Interviewer: The target is a bacterial aspartyl protease, with this sequence: MGYNIFKMKENLQLKTRVKIANPTDISKYEEVDVIIDTGATFSVIKRERLKRLGISPIRKKKLKLANGDIIERDWGGACFIIEGKGEGVSDVIFAEENDTELLGLLSLEGMALSVDTKTGELKPIELFLL

The starting minibinder is: SEKEKIKKMQKKVKEILKELAKKYKKKLEEPPGGNIGLDITKKEGKEIEIIVYVHENFFAILVHDEKDNALKRGKAKSLKELRKALEKILN

Structure prediction before any mutation:
């Protein structure tokens, strides 16, 4: 396939390898290749992975899907680490079996990272103190 | 151990949150599990959540409104920085 407008619909998804850990024990982690989705507020990680890491949900959140449907998911906090780039704690949605795992905007900001929209690379940003 | 250091630091953060909750007349909530930070869920007239996660090297501060929109976020590298940041949010 050459370059044309249909290739944009088949665009290569941005992916990164991320370590996910309990903030209280970062020596125990699981590595996941996840889609980077800056259009998603929250990262979405499989419930069983978070459970194995000892990450407990705080409560349920109502989430509005792109099609307008409202679903409920558990959420909590996880440590996200991208080696050589950054580390931070951010919200995570506990994915159900059919949900796709992804790295959302809040996790990137927690790691003080952004996506360079021209290159697709993760680049550092200054983390704002409140 | 590192787990003991984090537990001690969590207790210190809890005391700061208790003090600030009393000072600013906010409700303090503690999330289940004990492996994440503490939660202050009400500000006068509006519900916000301030969650502090204790990490080995820093404190992460997350602030959401009642519709789960992220309002503010940050890191603090010391208890002094943490208190200052929390006071700014609560004031």
């Amino acid at each position: 396939m050459g370059y044309n407008i249909f290739k944009m619909k088949e665009n290569l998804q941005l992916k990164t390898r991320v370590k996910i850990a309990n903030p209280t024990d970062i020596s125990k982690y699981e590595e996941v290749d996840v889609i980077i989705d800056t259009g998603a507020t929250f990262s979405v990680i499989k419930r069983e992975r978070l459970k194995r890491l000892g990450i407990s949900p705080i409560r349920k959140k109502k989430l509005k899907l792109a099609n307008g449907d409202i679903i409920e998911r558990d959420w909590g906090g996880a440590c996200f680490i991208i080696e050589g780039k950054g580390e931070g704690v951010s919200d995570v949605i506990f994915a159900e079996e059919n949900d796709t795992e992804l790295l959302g905007l809040l996790s990137l900001e927690g790691m003080a990272l952004s996506v360079d929209t021209k290159t697709g690379e993760l680049k550092p940003i200054e983390l704002f103190l409140l | 151990s590192e787990k003991e250091k984090i537990k001690k630091m969590q207790k210190k953060v809890k005391e700061i949150l208790k003090e600030l909750a009393k000072k600013y007349k906010k409700k303090l909530e503690e999330p289940p599990g004990g492996n994440i930070g503490l939660d202050i869920t009400k500000k006068e007239g509006k519900e916000i959540e301030i969650i502090v996660y204790v990490h080995e090297n820093f404190f992460a501060i997350l602030v959401h409104d009642e519709k789960d929109n992220a309002l503010k976020r940050g890191k603090a590298k010391s208890l002094k920085e943490l208190r200052k940041a929390l006071e700014k949010i609560l004031n």

Designer: All structures and binding effects here are computed rather than measured, and they may be mistaken.

Interviewer: What does L62F/A85L do to the binder?

Designer: It ranks far lower than the starting design. Binder L62, on strand 4, lies against target S90, while A85, in helix 2, just grazes target L130. With both enlarged, no reliable complex emerges. Crowding is plausible, but either mutation could be responsible.

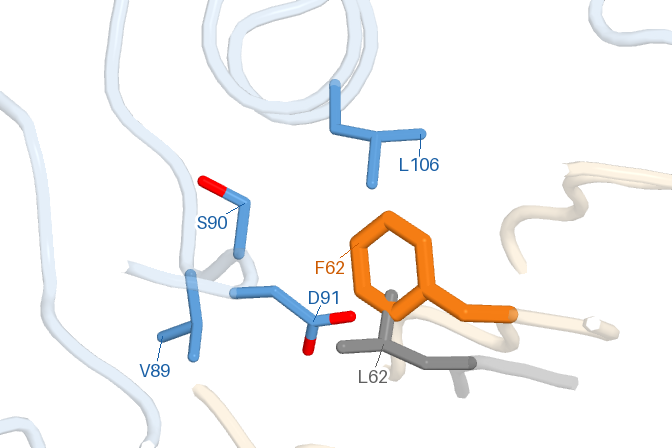
Binder mutation L62F near target V89, S90, D91 and L106, with the old side chain gray, the new one orange and target residues blue. Only one of the repeated predictions is pictured each time, with dashes for its possible hydrogen bonds; the text goes by what most predictions agree on, which may be fewer bonds.

Interviewer: And Y53F/F58H, on strands 3 and 4?

Designer: Predicted binding is about the same, so the starting design stays. The binder docks differently, though. Its Y53 rests on target G77 and V89, whereas F53 meets L106, E109 and G110. Binder F58 covers target G88 and V89, whereas H58 only brushes E109. The tie therefore says little about how these side chains suit the original site.

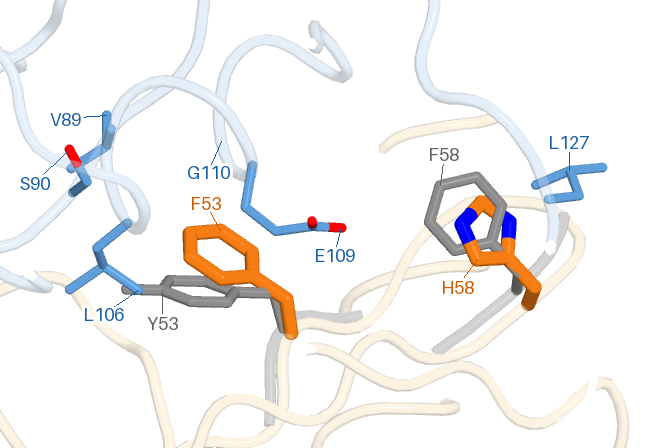
Y53F/F58H near target V89, L106, E109 and G110, with the old binder laid onto the new pose.

Interviewer: What about I6L in helix 1?

Designer: That variant is predicted to bind far more weakly. Binder I6 sits against target T24, and with leucine there is no dependable placement of the binder. The two side chains differ mainly in where they branch, so shape may matter, though the contacts don't explain so large a drop.

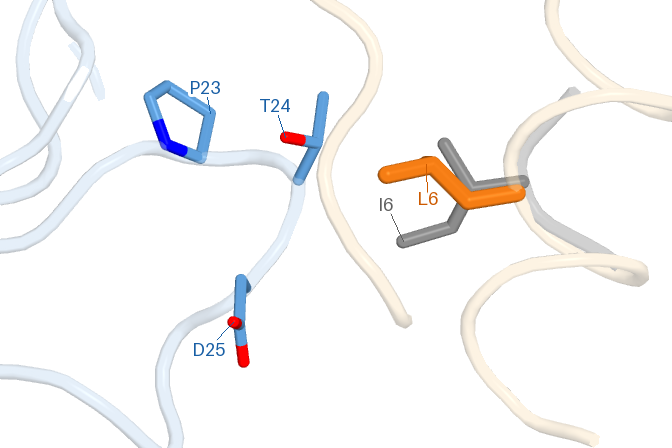
I6L near target P23, T24 and D25, with the variant laid onto the earlier design's pose.

Interviewer: How does F58I/D68E fare?

Designer: It is computed to be highly unfavorable. The binder gives up the ring lying over target G88 and V89, and lengthens a loop residue that touches target K61. The resulting complex is too uncertain to read, and the two effects can't be separated.

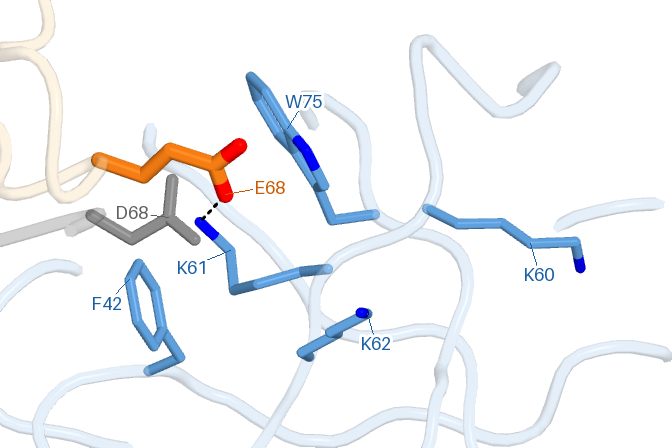
D68E near target F42, K60, K61 and W75.

Interviewer: What happens with H55V on strand 3?

Designer: It is predicted to boost binding greatly, and becomes the running best. Binder H55 touches target I26 and V89 and hydrogen-bonds to E87. Valine forgoes that bond and nestles against P23 and I26. I infer that this nonpolar patch prefers a compact hydrophobic side chain, and valine also suits a strand.

Other contacts shift too. Binder Y53 reaches target P23, and binder D68 now leans on and hydrogen-bonds to target W75. The binder loses its K3 salt bridge to target D25, its I51 contact with W75 and its A70 contact with L106.

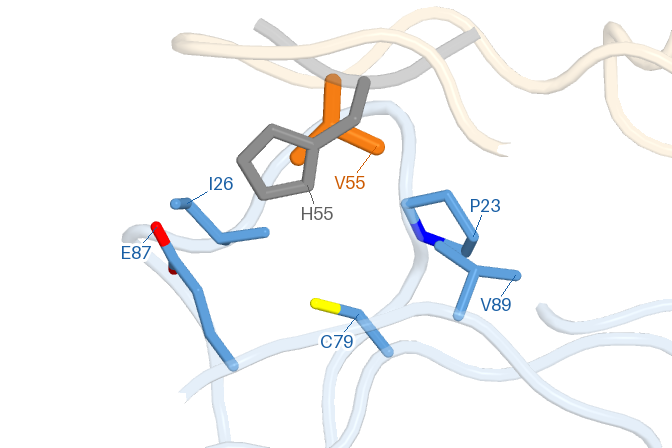
H55V near target P23, I26, E87 and V89.

Interviewer: With V55 in place, what about H64L/K88L?

Designer: This variant is far inferior by the score. Binder H64, on strand 4, lies against target W75 and D91 and hydrogen-bonds to D91, while K88, in helix 2, hardly reaches target L130. The variant has no trustworthy pose. Leucine cannot supply that hydrogen bond, which makes H64L my suspect, but it isn't tested alone.

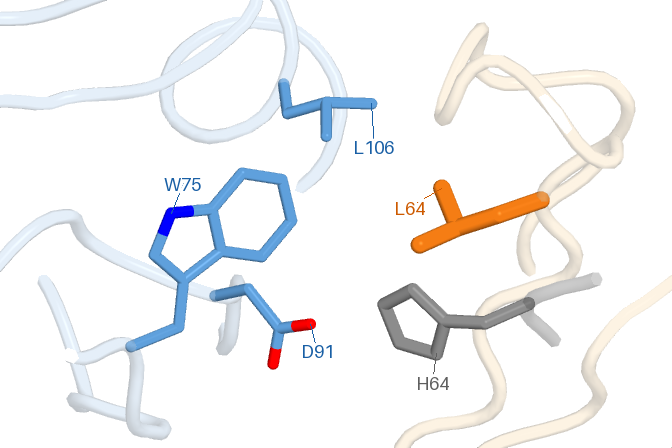
H64L near target W75, D91 and L106.

Interviewer: And K72Q on strand 5?

Designer: It ranks level with the running best and is not kept. Lysine and glutamine both rest against target L130, so the positive charge appears dispensable.

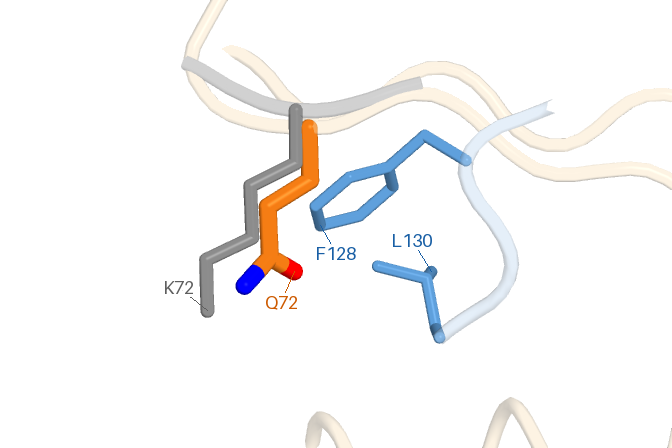
K72Q near target F128 and L130.

Interviewer: What does Y53M do?

Designer: It is predicted to diminish binding sharply. Binder Y53 spans target P23, G77 and V89 and hydrogen-bonds to the G77 backbone. With methionine, the binder finds no convincing position. Glycine leaves an open surface that a flat ring can cover, and a flexible chain with no hydroxyl probably replaces neither the fit nor the bond.

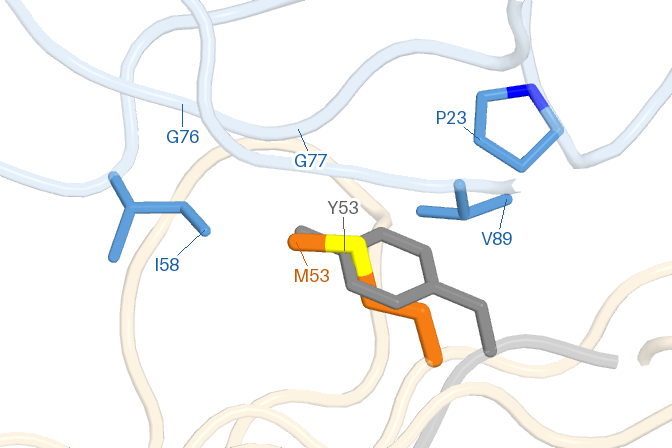
Y53M near target P23, G77 and V89.

Interviewer: How about K88R?

Designer: Computed binding is essentially unchanged, so K88 stays. Arginine turns a glancing contact with target L130 into a hydrogen bond to its backbone. A bond at the rim may earn little because water competes for it.

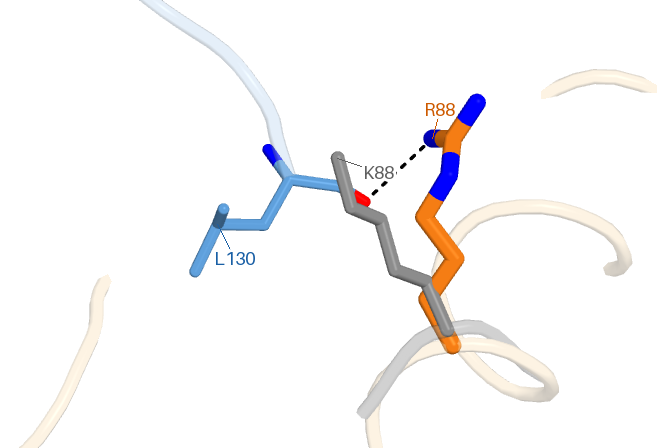
K88R near target L130.

Interviewer: And D68I/K75H?

Designer: The pair ranks lower. In the running best, binder D68 forms a salt bridge with target R59, a backbone hydrogen bond to K61 and a hydrogen bond to W75, which it also leans on. Isoleucine holds none of these. On strand 5, binder H75 keeps the lysine's contact with target L127 but loses its hydrogen bond to the E87 backbone. Binder I51 regains target W75, yet either polar loss could outweigh that.

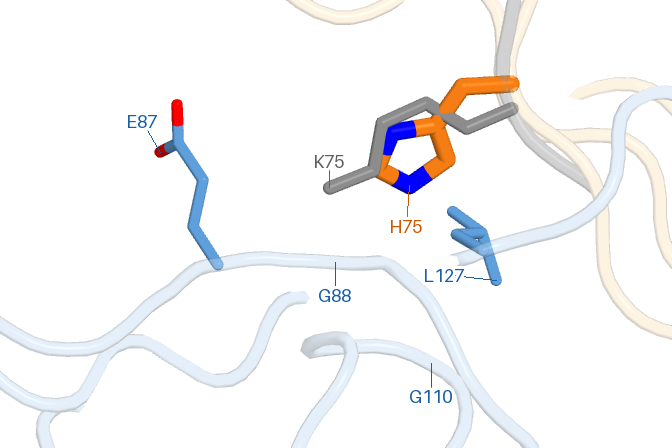
K75H near target E87, G88, G110 and L127.

Interviewer: What about K88S?

Designer: It is computed to be neutral and is set aside. Serine, like lysine, only skims target L130. Given the arginine result as well, binder position 88 seems to contribute little.

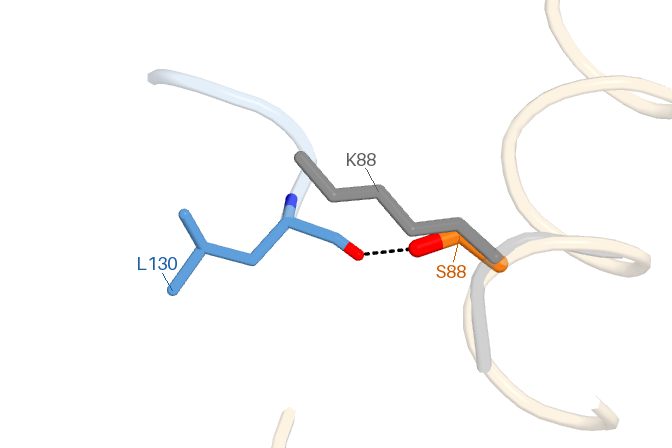
K88S near target L130.

Interviewer: How does D68F compare?

Designer: The binder is predicted to bind more weakly. Phenylalanine lies against target R59 and W75, but the aspartate's salt bridge and hydrogen bonds are gone. Binder R73 also switches its salt bridge from target E109 to D91, and binder K88 bonds to the L130 backbone. Nonpolar contact seems a poor trade for an acid beside this basic stretch of the target.

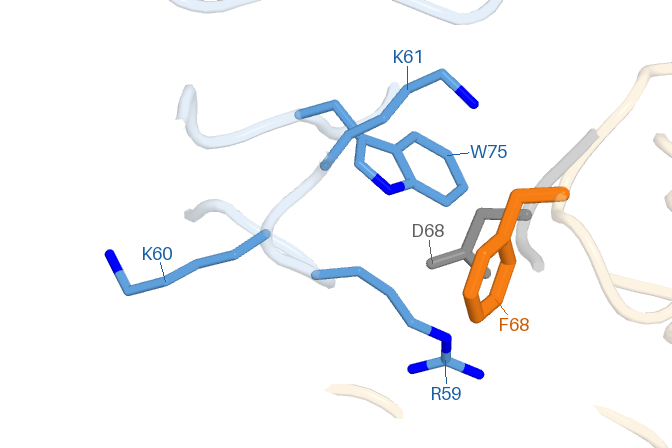
D68F near target R59, K60, K61 and W75.

Interviewer: And A85Q in helix 2?

Designer: By the score it is a tie, so A85 remains. Alanine is only marginally in touch with target L130, and glutamine makes no lasting contact, so little seems to be at stake.

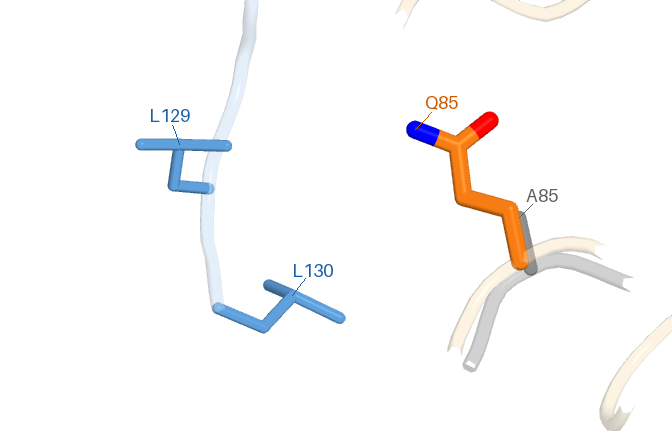
A85Q near target L129 and L130.

Interviewer: What does K75F do?

Designer: It ranks far lower. Binder K75 hydrogen-bonds to the backbone of target E87 and lies along L127, whereas phenylalanine merely grazes L129. Binder F58 also loses target V89, and D68 its bond to W75, although A70 picks up L106. As with histidine, a ring fails to make the backbone bond, suggesting a need for lysine's long reach and polar tip.

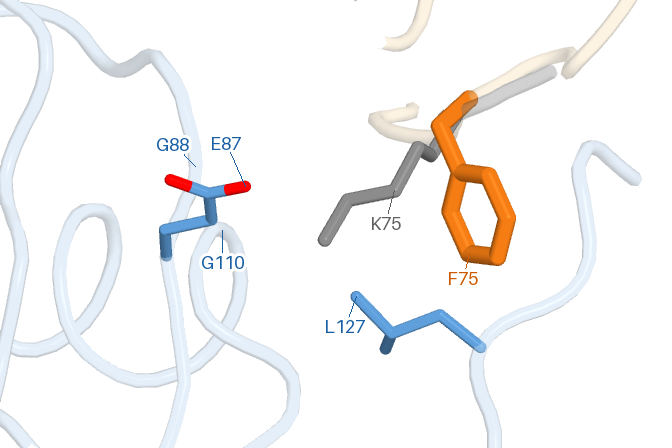
K75F near target E87, G88, G110 and L127.

Interviewer: What about D68Y?

Designer: The mutation is computed to be unfavorable. Tyrosine only brushes target F42 and K61, and its hydroxyl restores none of the aspartate's bonds to R59, K61 and W75. Binder A70 gains target L106, but the pattern matches phenylalanine: this position appears to want a small acid.

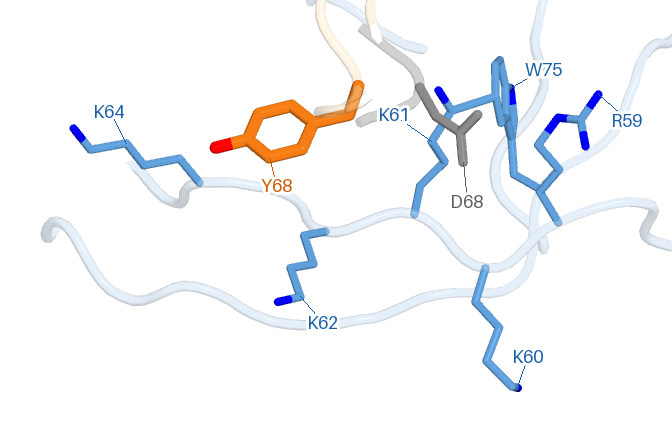
D68Y near target R59, K61, K62 and W75.

Interviewer: And E2M/R73Q?

Designer: This variant is predicted to bind more tightly and becomes the running best. Binder position 2, in helix 1, has no persistent target contact before or after. On strand 5, Q73 gives up the arginine's salt bridge to target E109, stays against L106 and adds a hydrogen bond to the L106 backbone. Binder K75 also gains a bond to the target G110 backbone. These backbone bonds may be worth more than the salt bridge, but without single mutants neither change can take the credit.

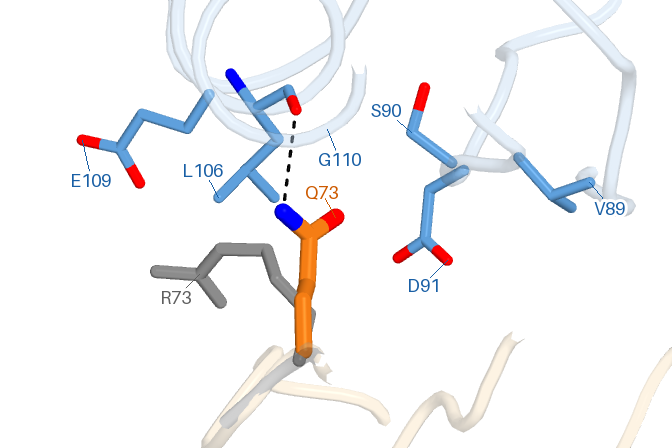
R73Q near target D91, L106, E109 and G110.

Interviewer: On that design, what does I6V do?

Designer: No real change in binding is predicted, so I6 stays. Valine still rests on target T24. Binder M2 now meets target D25, I26 and S27, while L62 loses V89. Isoleucine and valine both branch close to the backbone, unlike leucine, which may explain the tolerance, although leucine was tested on a different design.

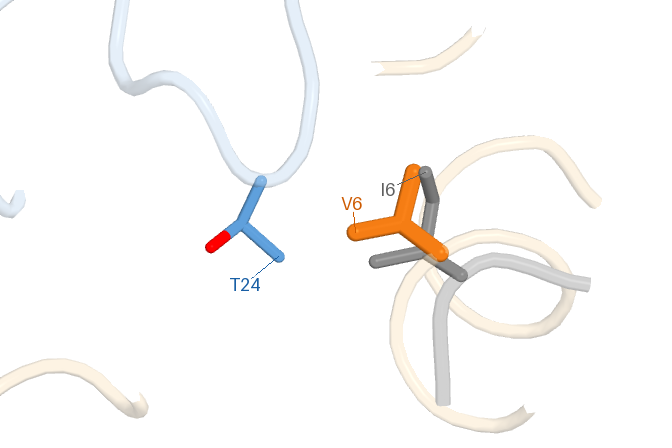
I6V near target T24.

Interviewer: How about A70P, in the loop before strand 5?

Designer: It ranks about the same and is not carried forward. Alanine lightly touches target F42, D91 and L106, while proline sits firmly against F42 and L106. The contacts don't show why that closer fit brings no gain.

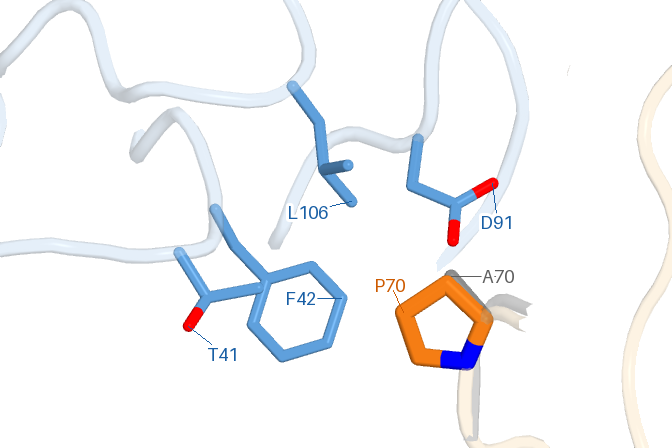
A70P near target F42, D91 and L106.

Interviewer: And E49V/F58Y?

Designer: The pair is computed to be neutral, leaving the running best in place. On strand 3, V49 loses the glutamate's salt bridge to target R59. Binder Y58 adds a hydrogen bond to target E87 and stays against it, but leaves G88 and V89. Binder V55 loses target P23 and I26, I51 gains W75, and P31 replaces P32 against target I58. Gains and losses may cancel.

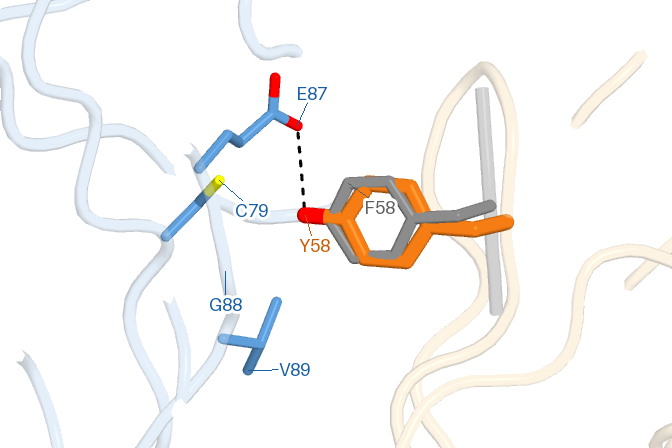
F58Y near target C79, E87, G88 and V89.

Interviewer: Which design is best overall?

Designer: The one carrying E2M/H55V/R73Q, which ranks far higher than the start and has a confidently predicted interface. Its sequence is: SMKEKIKKMQKKVKEILKELAKKYKKKLEEPPGGNIGLDITKKEGKEIEIIVYVVENFFAILVHDEKDNALKQGKAKSLKELRKALEKILN

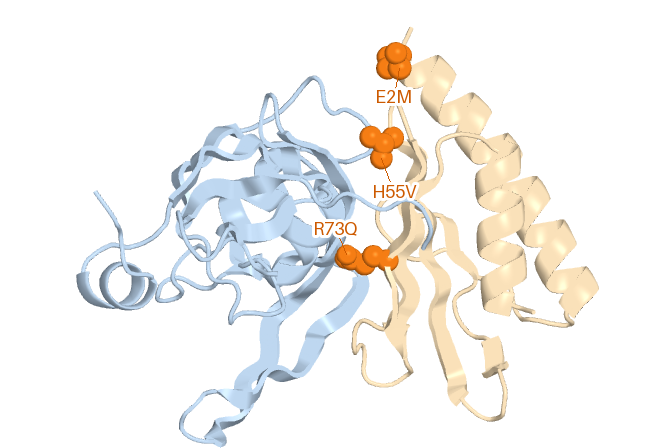
The whole final complex, with the target pale blue, the binder pale orange and the side chains that differ from the start as orange spheres.

Interviewer: So what does this target want from a binder?

Designer: The predictions favor a binder sheet with a nonpolar center and well-placed polar groups around it. At the center, they favor a small hydrophobic residue at binder position 55 against target P23 and I26, and tyrosine at 53 over G77 and V89. Binder F58, A60 and L62 complete the cover of V89 and its neighbors, though none is tested alone. Isoleucine or valine at 6 suits target T24.

Around that center, they favor aspartate at 68 for target R59, K61 and W75, and lysine at 75 for the backbone of E87 and G110. With less certainty, they favor histidine at 64 for target D91 and glutamine at 73 for the L106 backbone. Binder positions 72, 85 and 88, near target L130, tolerate the polar swaps tried but gain nothing.

The changes to avoid, by these predictions, are leucine at 6, methionine at 53, and aromatic or hydrophobic replacements for the polar anchors at 68 and 75.